# Editing a minibinder against glutathione reductase

The target is glutathione reductase from Eubacteriales, possibly a single domain of it.

Target sequence: MEKLKAYLKNPCDQTLDALWEDSGSLFWVDWRDYDDAIVQYADGYLEDGDAVSAQVRDSSLERGFDMVITMGDKQVTVPYADSHADRDTTLIALSGILAPKYQLRWFMETLGGDTLAFCLLPAAAWAELEQEYTKPVVDFYFQPVTPESKMFALSMDEVWNLLEARREQNPTA

Starting binder: REYYPLSPKTKDFKRRFFKRLRKYMEDFHFFFFFQFNFILEYVLGNNDFTEEEFEKFLEKMEAIVLELIKKQ

Computed backbone of the complex, before any changes:
């Protein structure tokens, strides 16, 4: 949390470097990662007494498997397309089951990479950050993962357009 | 589609490569940045870099990118 706050307070190369290496703040997802591994990464950021897990099962569909995410008494079958799984669908389902207690956010300085960083915090912690650094600043750097999110599925043109929009919208010019 | 997760070492090197070069993406045409990432994966797949060798590789790549930006 300290390095994440330092970055939000003063976004620069030095504070970025410190945050980038902080496994206490960020976890990283590669497009080649197994989907159940992503759930395992997120589990490491939950408060004591909370846990999230994934179970993979064989499926007759073309993708060959189903995945069920469990948190307490909640379960979700990840709604993959019949033909294939994808990291965006996994992350969106994970964000959904962790709500409302937790919010998963995409670290937007990783836009354009094929390995993306995410920050998982209690919803109350995001609210405190927004109060201290303002909602526009926090949202600019840490975009909530929602059902409308597109992350690994972005095309090269979409990445380029988003990078241009971020340059124009940067609150810390 | 290839199903091989990257080793922790390879993931670390790719993250450090991206961190070093990402600030040039908007100045250095995104198409060329994509080609450099492809070259990186080839190099990492064919070499077992030490930390020192990888840092020297990064410095050389950054210098090349800066020269190409100047020539645009």
């Amino acid at each position: 949390m300290e390095k994440l706050k330092a970055y939000l307070k003063n976004p620069c190369d030095q504070t970025l470097d410190a945050l980038w290496e902080d496994s206490g703040s960020l976890f990283w997802v590669d497009w080649r990662d197994y989907d159940d591994a992503i759930v395992q990464y997120a589990d490491g950021y939950l408060e004591d007494g909370d846990a999230v897990s994934a179970q993979v099962r064989d499926s007759s569909l073309e993708r060959g498997f189903d995945m069920v995410i469990t948190m307490g008494d909640k379960q979700v079958t990840v709604p993959y397309a019949d033909s294939h799984a994808d990291r965006d669908t996994t992350l969106i389902a994970l964000s959904g089951i962790l709500a409302p207690k937790y919010q998963l956010r995409w670290f937007m300085e990783t836009l354009g990479g094929d390995t993306l960083a995410f920050c998982l915090l209690p919803a109350a912690a995001w609210a405190e950050l927004e109060q201290e650094y303002t909602k526009p600043v926090v949202d600019f750097y840490f975009q909530p993962v929602t059902p409308e999110s597109k992350m690994f599925a972005l095309s090269m043109d979409e990445v380029w357009n988003l990078l241009e929009a971020r340059r124009e919208q940067n609150p810390t010019a | 589609r290839e199903y091989y997760p990257l080793s922790p070492k390879t993931k670390d090197f790719k993250r450090r490569f991206f961190k070093r070069l990402r600030k040039y993406m908007e100045d250095f045409h995104f198409f060329f940045f994509f080609q450099f990432n492809f070259i990186l994966e080839y190099v990492l797949g064919n070499n077992d870099f030490t930390e020192e060798e990888f840092e020297k590789f990064l410095e050389k790549m950054e210098a090349i990118v800066l020269e190409l930006i100047k020539k645009q």

Every structure and binding outcome here is a computed prediction, and nothing has been measured.

## Glu41 to Leu

Glu41, in the binder's second helix, forms a salt bridge with target Arg32 but also sits near the like-charged Asp114. Replacing it with Leu leaves predicted binding about the same. The leucine only grazes Arg32, so losing an attraction and a repulsion together may cancel out.

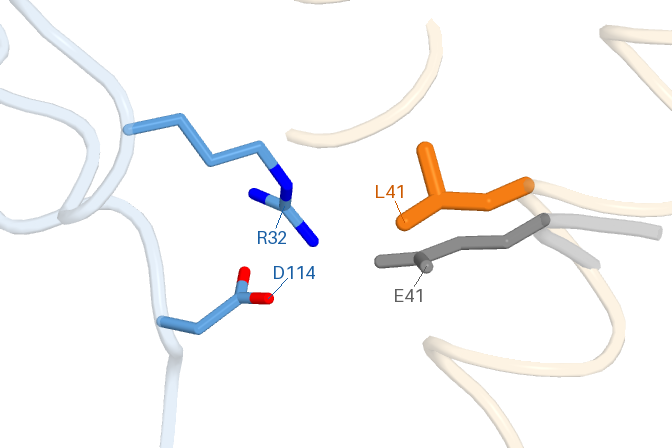
Glu41 to Leu near target Arg32 and Asp114, with the old side chain in gray, the new one in orange and target residues in blue. Only one of the repeated predictions is pictured each time, with dashes for its possible hydrogen bonds; a bond that most other predictions lack is treated as absent in the text.

## Glu2 to Ile

Glu2 lies in the binder's N-terminal loop and has no lasting contact with the target. The Ile mutant is computed to be neutral. Isoleucine makes no steady contact either, which probably explains why trading charge for a hydrophobe matters so little.

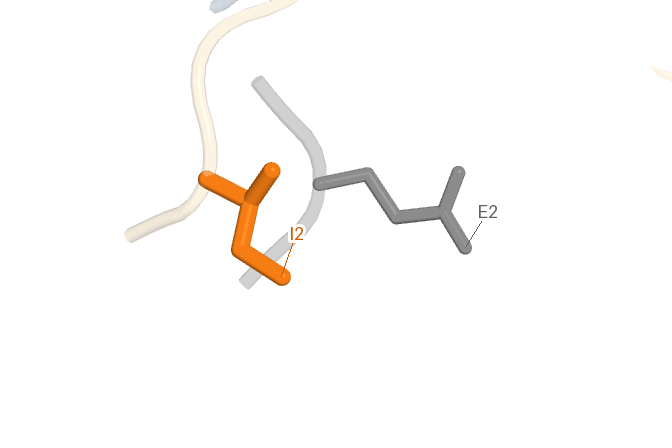
Glu2 to Ile, with no target residue close enough to draw.

## Lys19 to Arg

Lys19, in the binder's first helix, pairs with target Asp17 and Glu21 and rests against Trp20. With Arg here, the binder is predicted to bind better, and this becomes the best design so far.

Arginine keeps Asp17 and Trp20, trades Glu21 for a salt bridge with Asp13, hydrogen bonds to the Asp13 backbone and packs against Leu16. Its longer reach and broad guanidinium group likely let it engage more of this acidic helix.

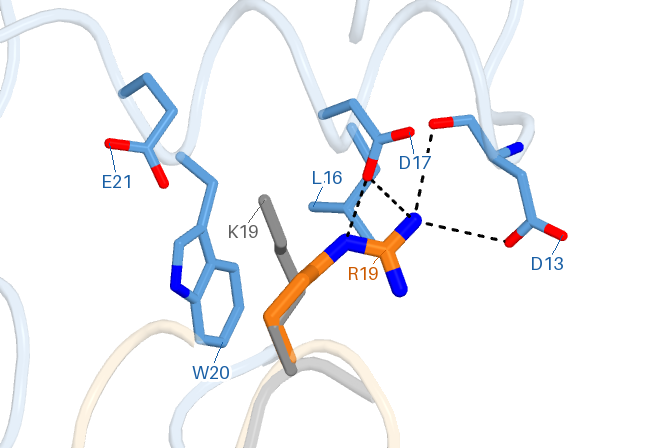
Lys19 to Arg beside target Asp13, Leu16, Asp17, Trp20 and Glu21.

## Phe33 to Ile and Glu41 to Gln

This mutant changes two binder residues: loop residue Phe33, which lies against target Gly112, Met156 and Val159, and Glu41, the partner of target Arg32. The modelled interaction is essentially unchanged. Ile33 makes no steady contact, and Gln41 only brushes target Trp31, Arg32 and Asp114. Neither original side chain seems essential, although opposing effects could be hidden in the pair.

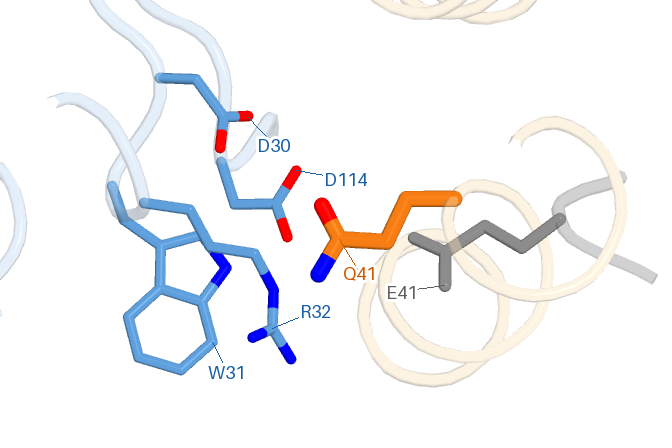
Glu41 to Gln near target Asp30, Trp31, Arg32 and Asp114.

## Phe33 to Leu

Here binder Phe33, still touching target Gly112, Met156 and Val159, is edited alone to Leu. Predicted binding again holds level. Leucine loses those contacts at no apparent cost, suggesting that the ring contributes little.

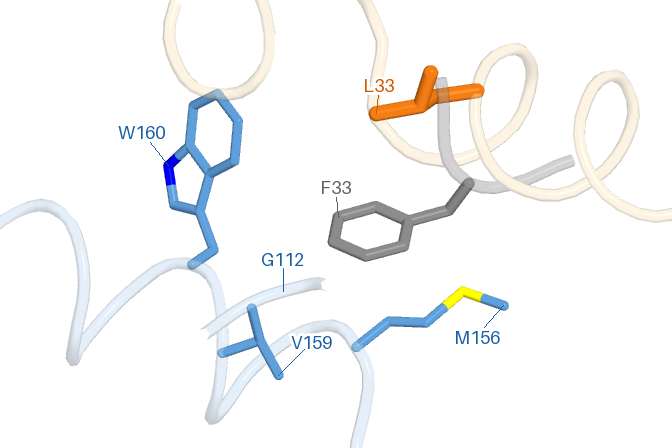
Phe33 to Leu near target Gly112, Met156, Val159 and Trp160.

## Tyr3 to Met

Tyr3, in the binder's N-terminal loop, leans on target Trp31 and Arg32. Swapping it for Met makes no real difference to the computed interaction. Methionine keeps only the Trp31 contact, so a flexible hydrophobic side chain appears to be enough.

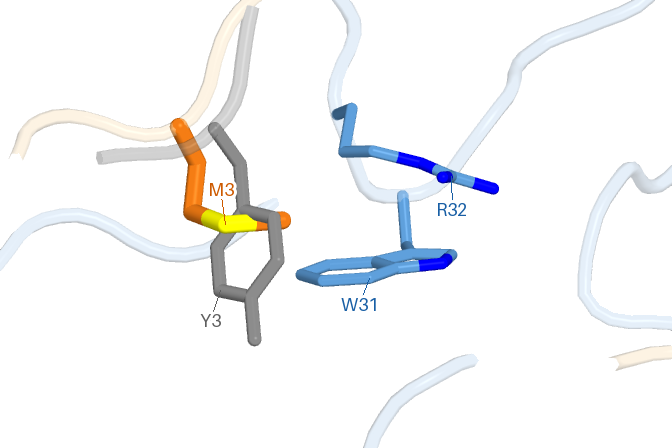
Tyr3 to Met beside target Trp31 and Arg32.

## Arg19 to Ala

Binder Arg19, which engages target Asp13, Leu16, Asp17 and Trp20, is cut back to Ala. This mutant is predicted to bind far worse, and it has no reliable placement on the target. A methyl group can supply neither the charge nor the reach, so position 19 looks like an anchor.

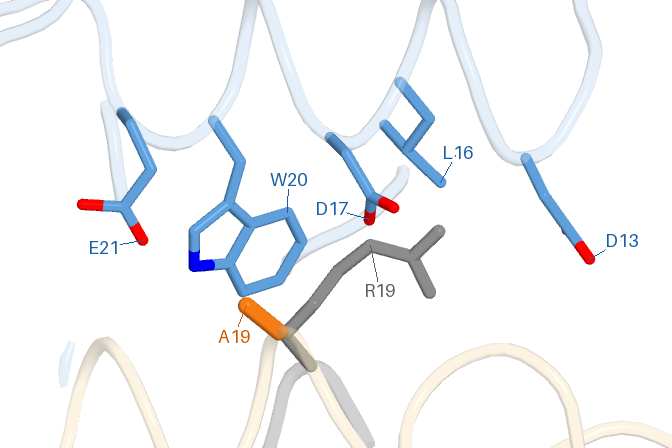
Arg19 to Ala, with target Asp13, Leu16, Asp17, Trp20 and Glu21.

## Arg22 to Glu

About a helical turn along the binder, Arg22 packs against target Trp20 and holds Glu109 through both a salt bridge and a hydrogen bond to its backbone. Reversing the charge with Glu is computed to be highly unfavorable. The model cannot settle on a bound arrangement, plausibly because glutamate would repel Glu109 and cannot donate that hydrogen bond.

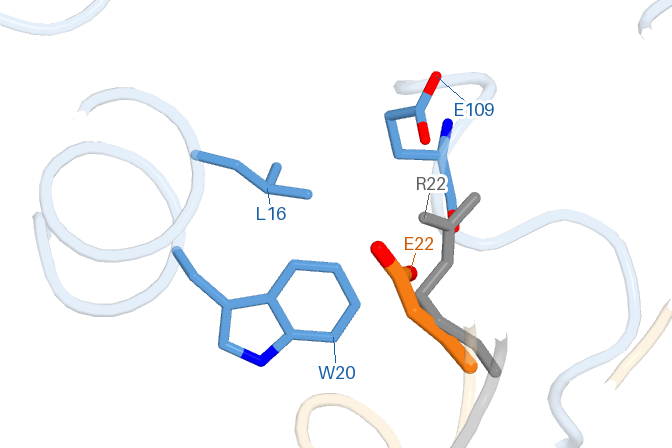
Arg22 to Glu near target Leu16, Trp20 and Glu109.

## Tyr4 to Pro and Glu26 to Phe

Binder Tyr4, in the N-terminal loop, only skims target Arg32 and Tyr34, while Glu26 in the first helix forms a salt bridge with target Arg167. With Pro and Phe in their places, the modelled interaction gets stronger, and both edits join Arg19 in the best design so far.

Pro4 hardly contacts Arg32, whereas Phe26 spreads across target Trp160, Leu163, Glu164 and Arg167. The ring may bury useful surface, or proline may stiffen the loop, but this mutant cannot separate the two.

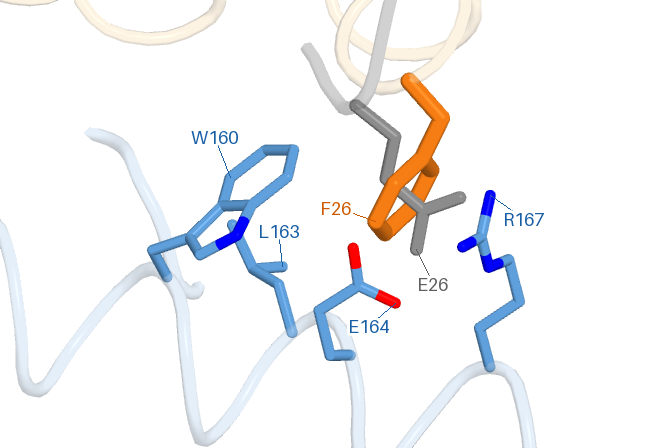
Glu26 to Phe against target Trp160, Leu163, Glu164 and Arg167.

## Pro5 to Asn

Pro5, in the same binder loop, packs against target Tyr34. The Asn mutant is predicted to bind much worse. Asparagine makes only glancing contact with target Asp33 and Tyr34. Elsewhere, binder Tyr3 gains a backbone hydrogen bond to Tyr34 but leaves Trp31, and binder Lys11 lets go of target Trp28. Proline probably both fits the aromatic ring and keeps the loop in shape.

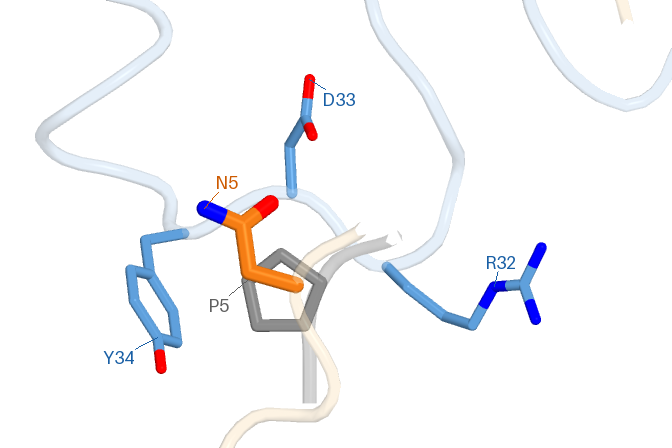
Pro5 to Asn near target Arg32, Asp33 and Tyr34.

## Arg19 to Lys and Phe30 to Leu

Binder Arg19, bound to the target helix from Asp13 to Trp20, returns to Lys, and loop residue Phe30, which currently has no steady contact, becomes Leu. The combination is computed to be unfavorable.

Lys19 regains target Glu21 but gives up Asp13 and Leu16, while Leu30 picks up Met156 and Trp160. The earlier comparison of Lys and Arg makes the reversion the likely cause, though the effect of Leu30 is not isolated.

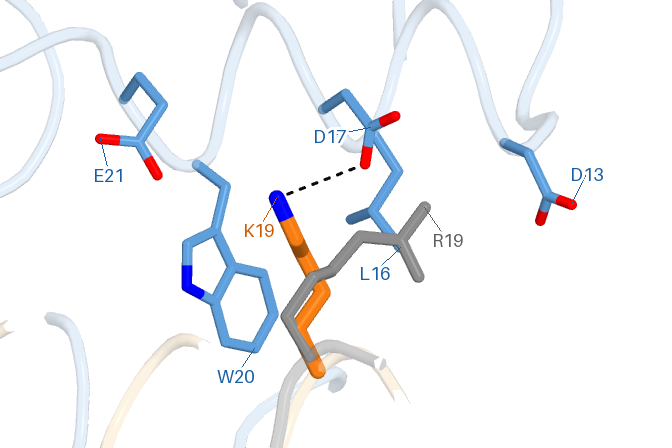
Arg19 to Lys beside target Asp13, Leu16, Asp17, Trp20 and Glu21.

## Lys11 to Asn and Arg19 to Trp

Lys11, in the binder's first helix, hydrogen bonds to the backbone of target Trp28, packs against Trp28, Asp30 and Thr115, and pairs with Asp33. It becomes Asn, while Arg19, the partner of target Asp13 and Asp17, becomes Trp. The modelled interaction gets much weaker, with no trustworthy bound structure. Both edits remove positive charge facing acidic residues. Since Ala19 alone is so damaging, Trp19 might account for the whole drop.

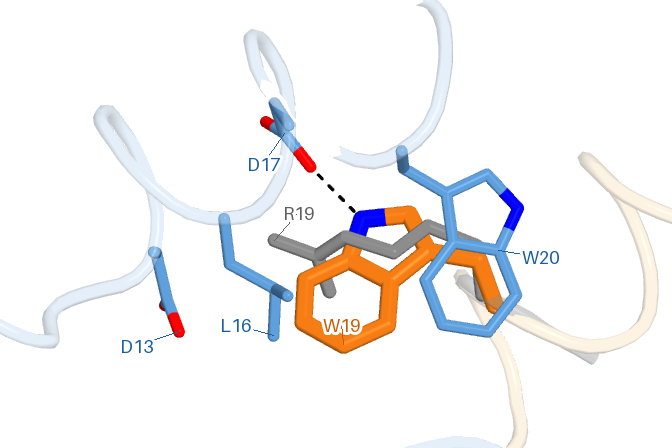
Arg19 to Trp near target Asp13, Leu16, Asp17 and Trp20.

## Leu6 to Phe

Binder loop residue Leu6 rests on target Arg32. Enlarging it to Phe has a neutral computed effect. The ring adds contact with target Asp30, but binder Lys11 loses Trp28 and Thr115, which may offset the gain.

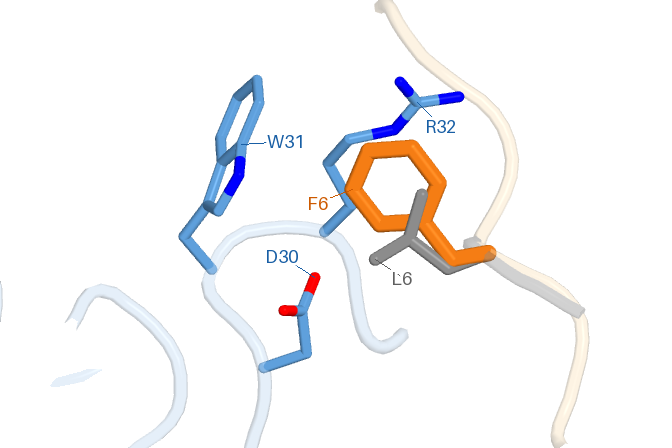
Leu6 to Phe beside target Asp30, Trp31 and Arg32.

## Phe26 to Lys

Binder Phe26 covers target Trp160, Leu163, Glu164 and Arg167. With Lys in its place, the binder is predicted to bind about as well. Lysine touches only Arg167, so the ring's broad packing seems dispensable. The earlier gain could instead reflect Pro4 or the removal of Glu26, and the contacts do not settle which.

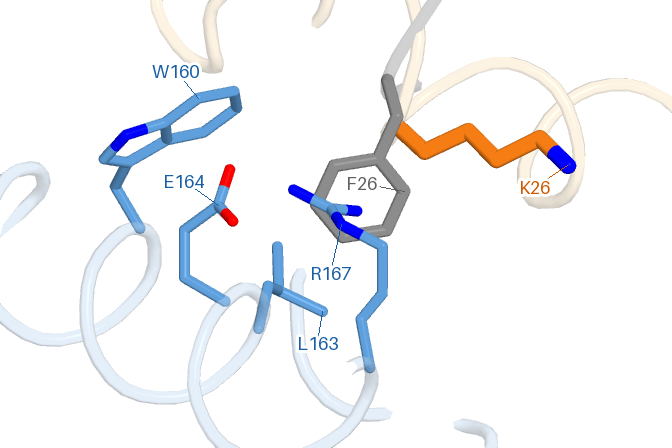
Phe26 to Lys near target Trp160, Leu163, Glu164 and Arg167.

## Phe34 to Lys

Phe34 sits in the binder's phenylalanine-rich loop and touches target Met156. Changing it to Lys is computed to be favorable, and the edit is kept.

Lysine itself makes no steady contact, so the benefit is probably indirect. Binder Phe32 now packs against target Gly112, and binder Glu41 both packs against and hydrogen bonds to target Trp31. A side chain that prefers solvent may let the loop settle differently.

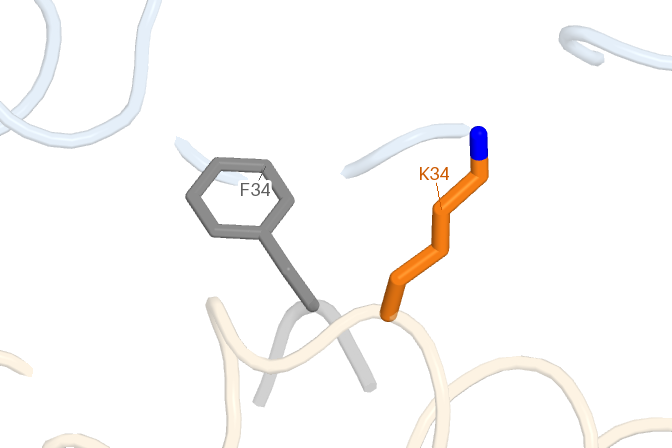
Phe34 to Lys, with the old binder laid onto the new pose and no target residue close enough to draw.

## The resulting design

The best design overall carries Tyr4 to Pro, Lys19 to Arg, Glu26 to Phe and Phe34 to Lys. It is predicted to bind far better than the start, with a confidently modelled interface.

Final binder: REYPPLSPKTKDFKRRFFRRLRKYMFDFHFFFFKQFNFILEYVLGNNDFTEEEFEKFLEKMEAIVLELIKKQ

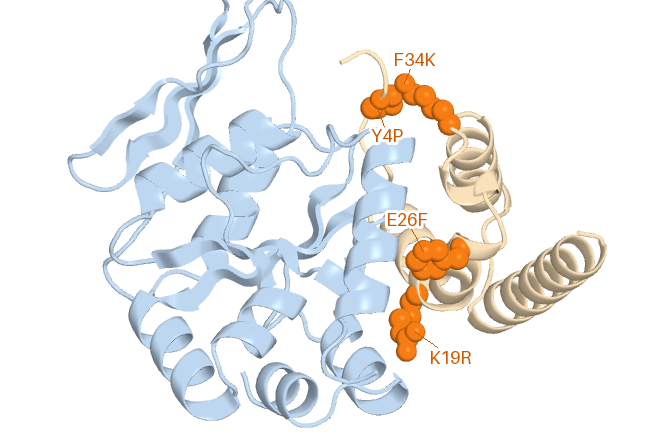
The final complex, with the target in pale blue, the binder in pale orange and the changed side chains as orange spheres.

## What this target wants

The predictions favor a binder helix that presents long, positive side chains to the acidic residues around target Trp20. Arg19 reaches Asp13 and Asp17, outperforming Lys, and Arg22 holds Glu109. Binder Lys11, Lys14 and Arg15 add salt bridges, and Phe18 packs against target Trp20, Thr110, Gly112 and Gly113, though none of these four is tested alone.

In the binder's loops, the predictions favor Pro5 against target Tyr34, and Lys over Phe at position 34. Binder positions 2, 3, 6, 26, 33 and 41 tolerate substitution, and a larger contact patch does not by itself improve predicted binding. The edits to avoid are those that strip the charge and reach from position 19, put an acid at position 22, or replace Pro5 with a flexible polar residue such as Asn.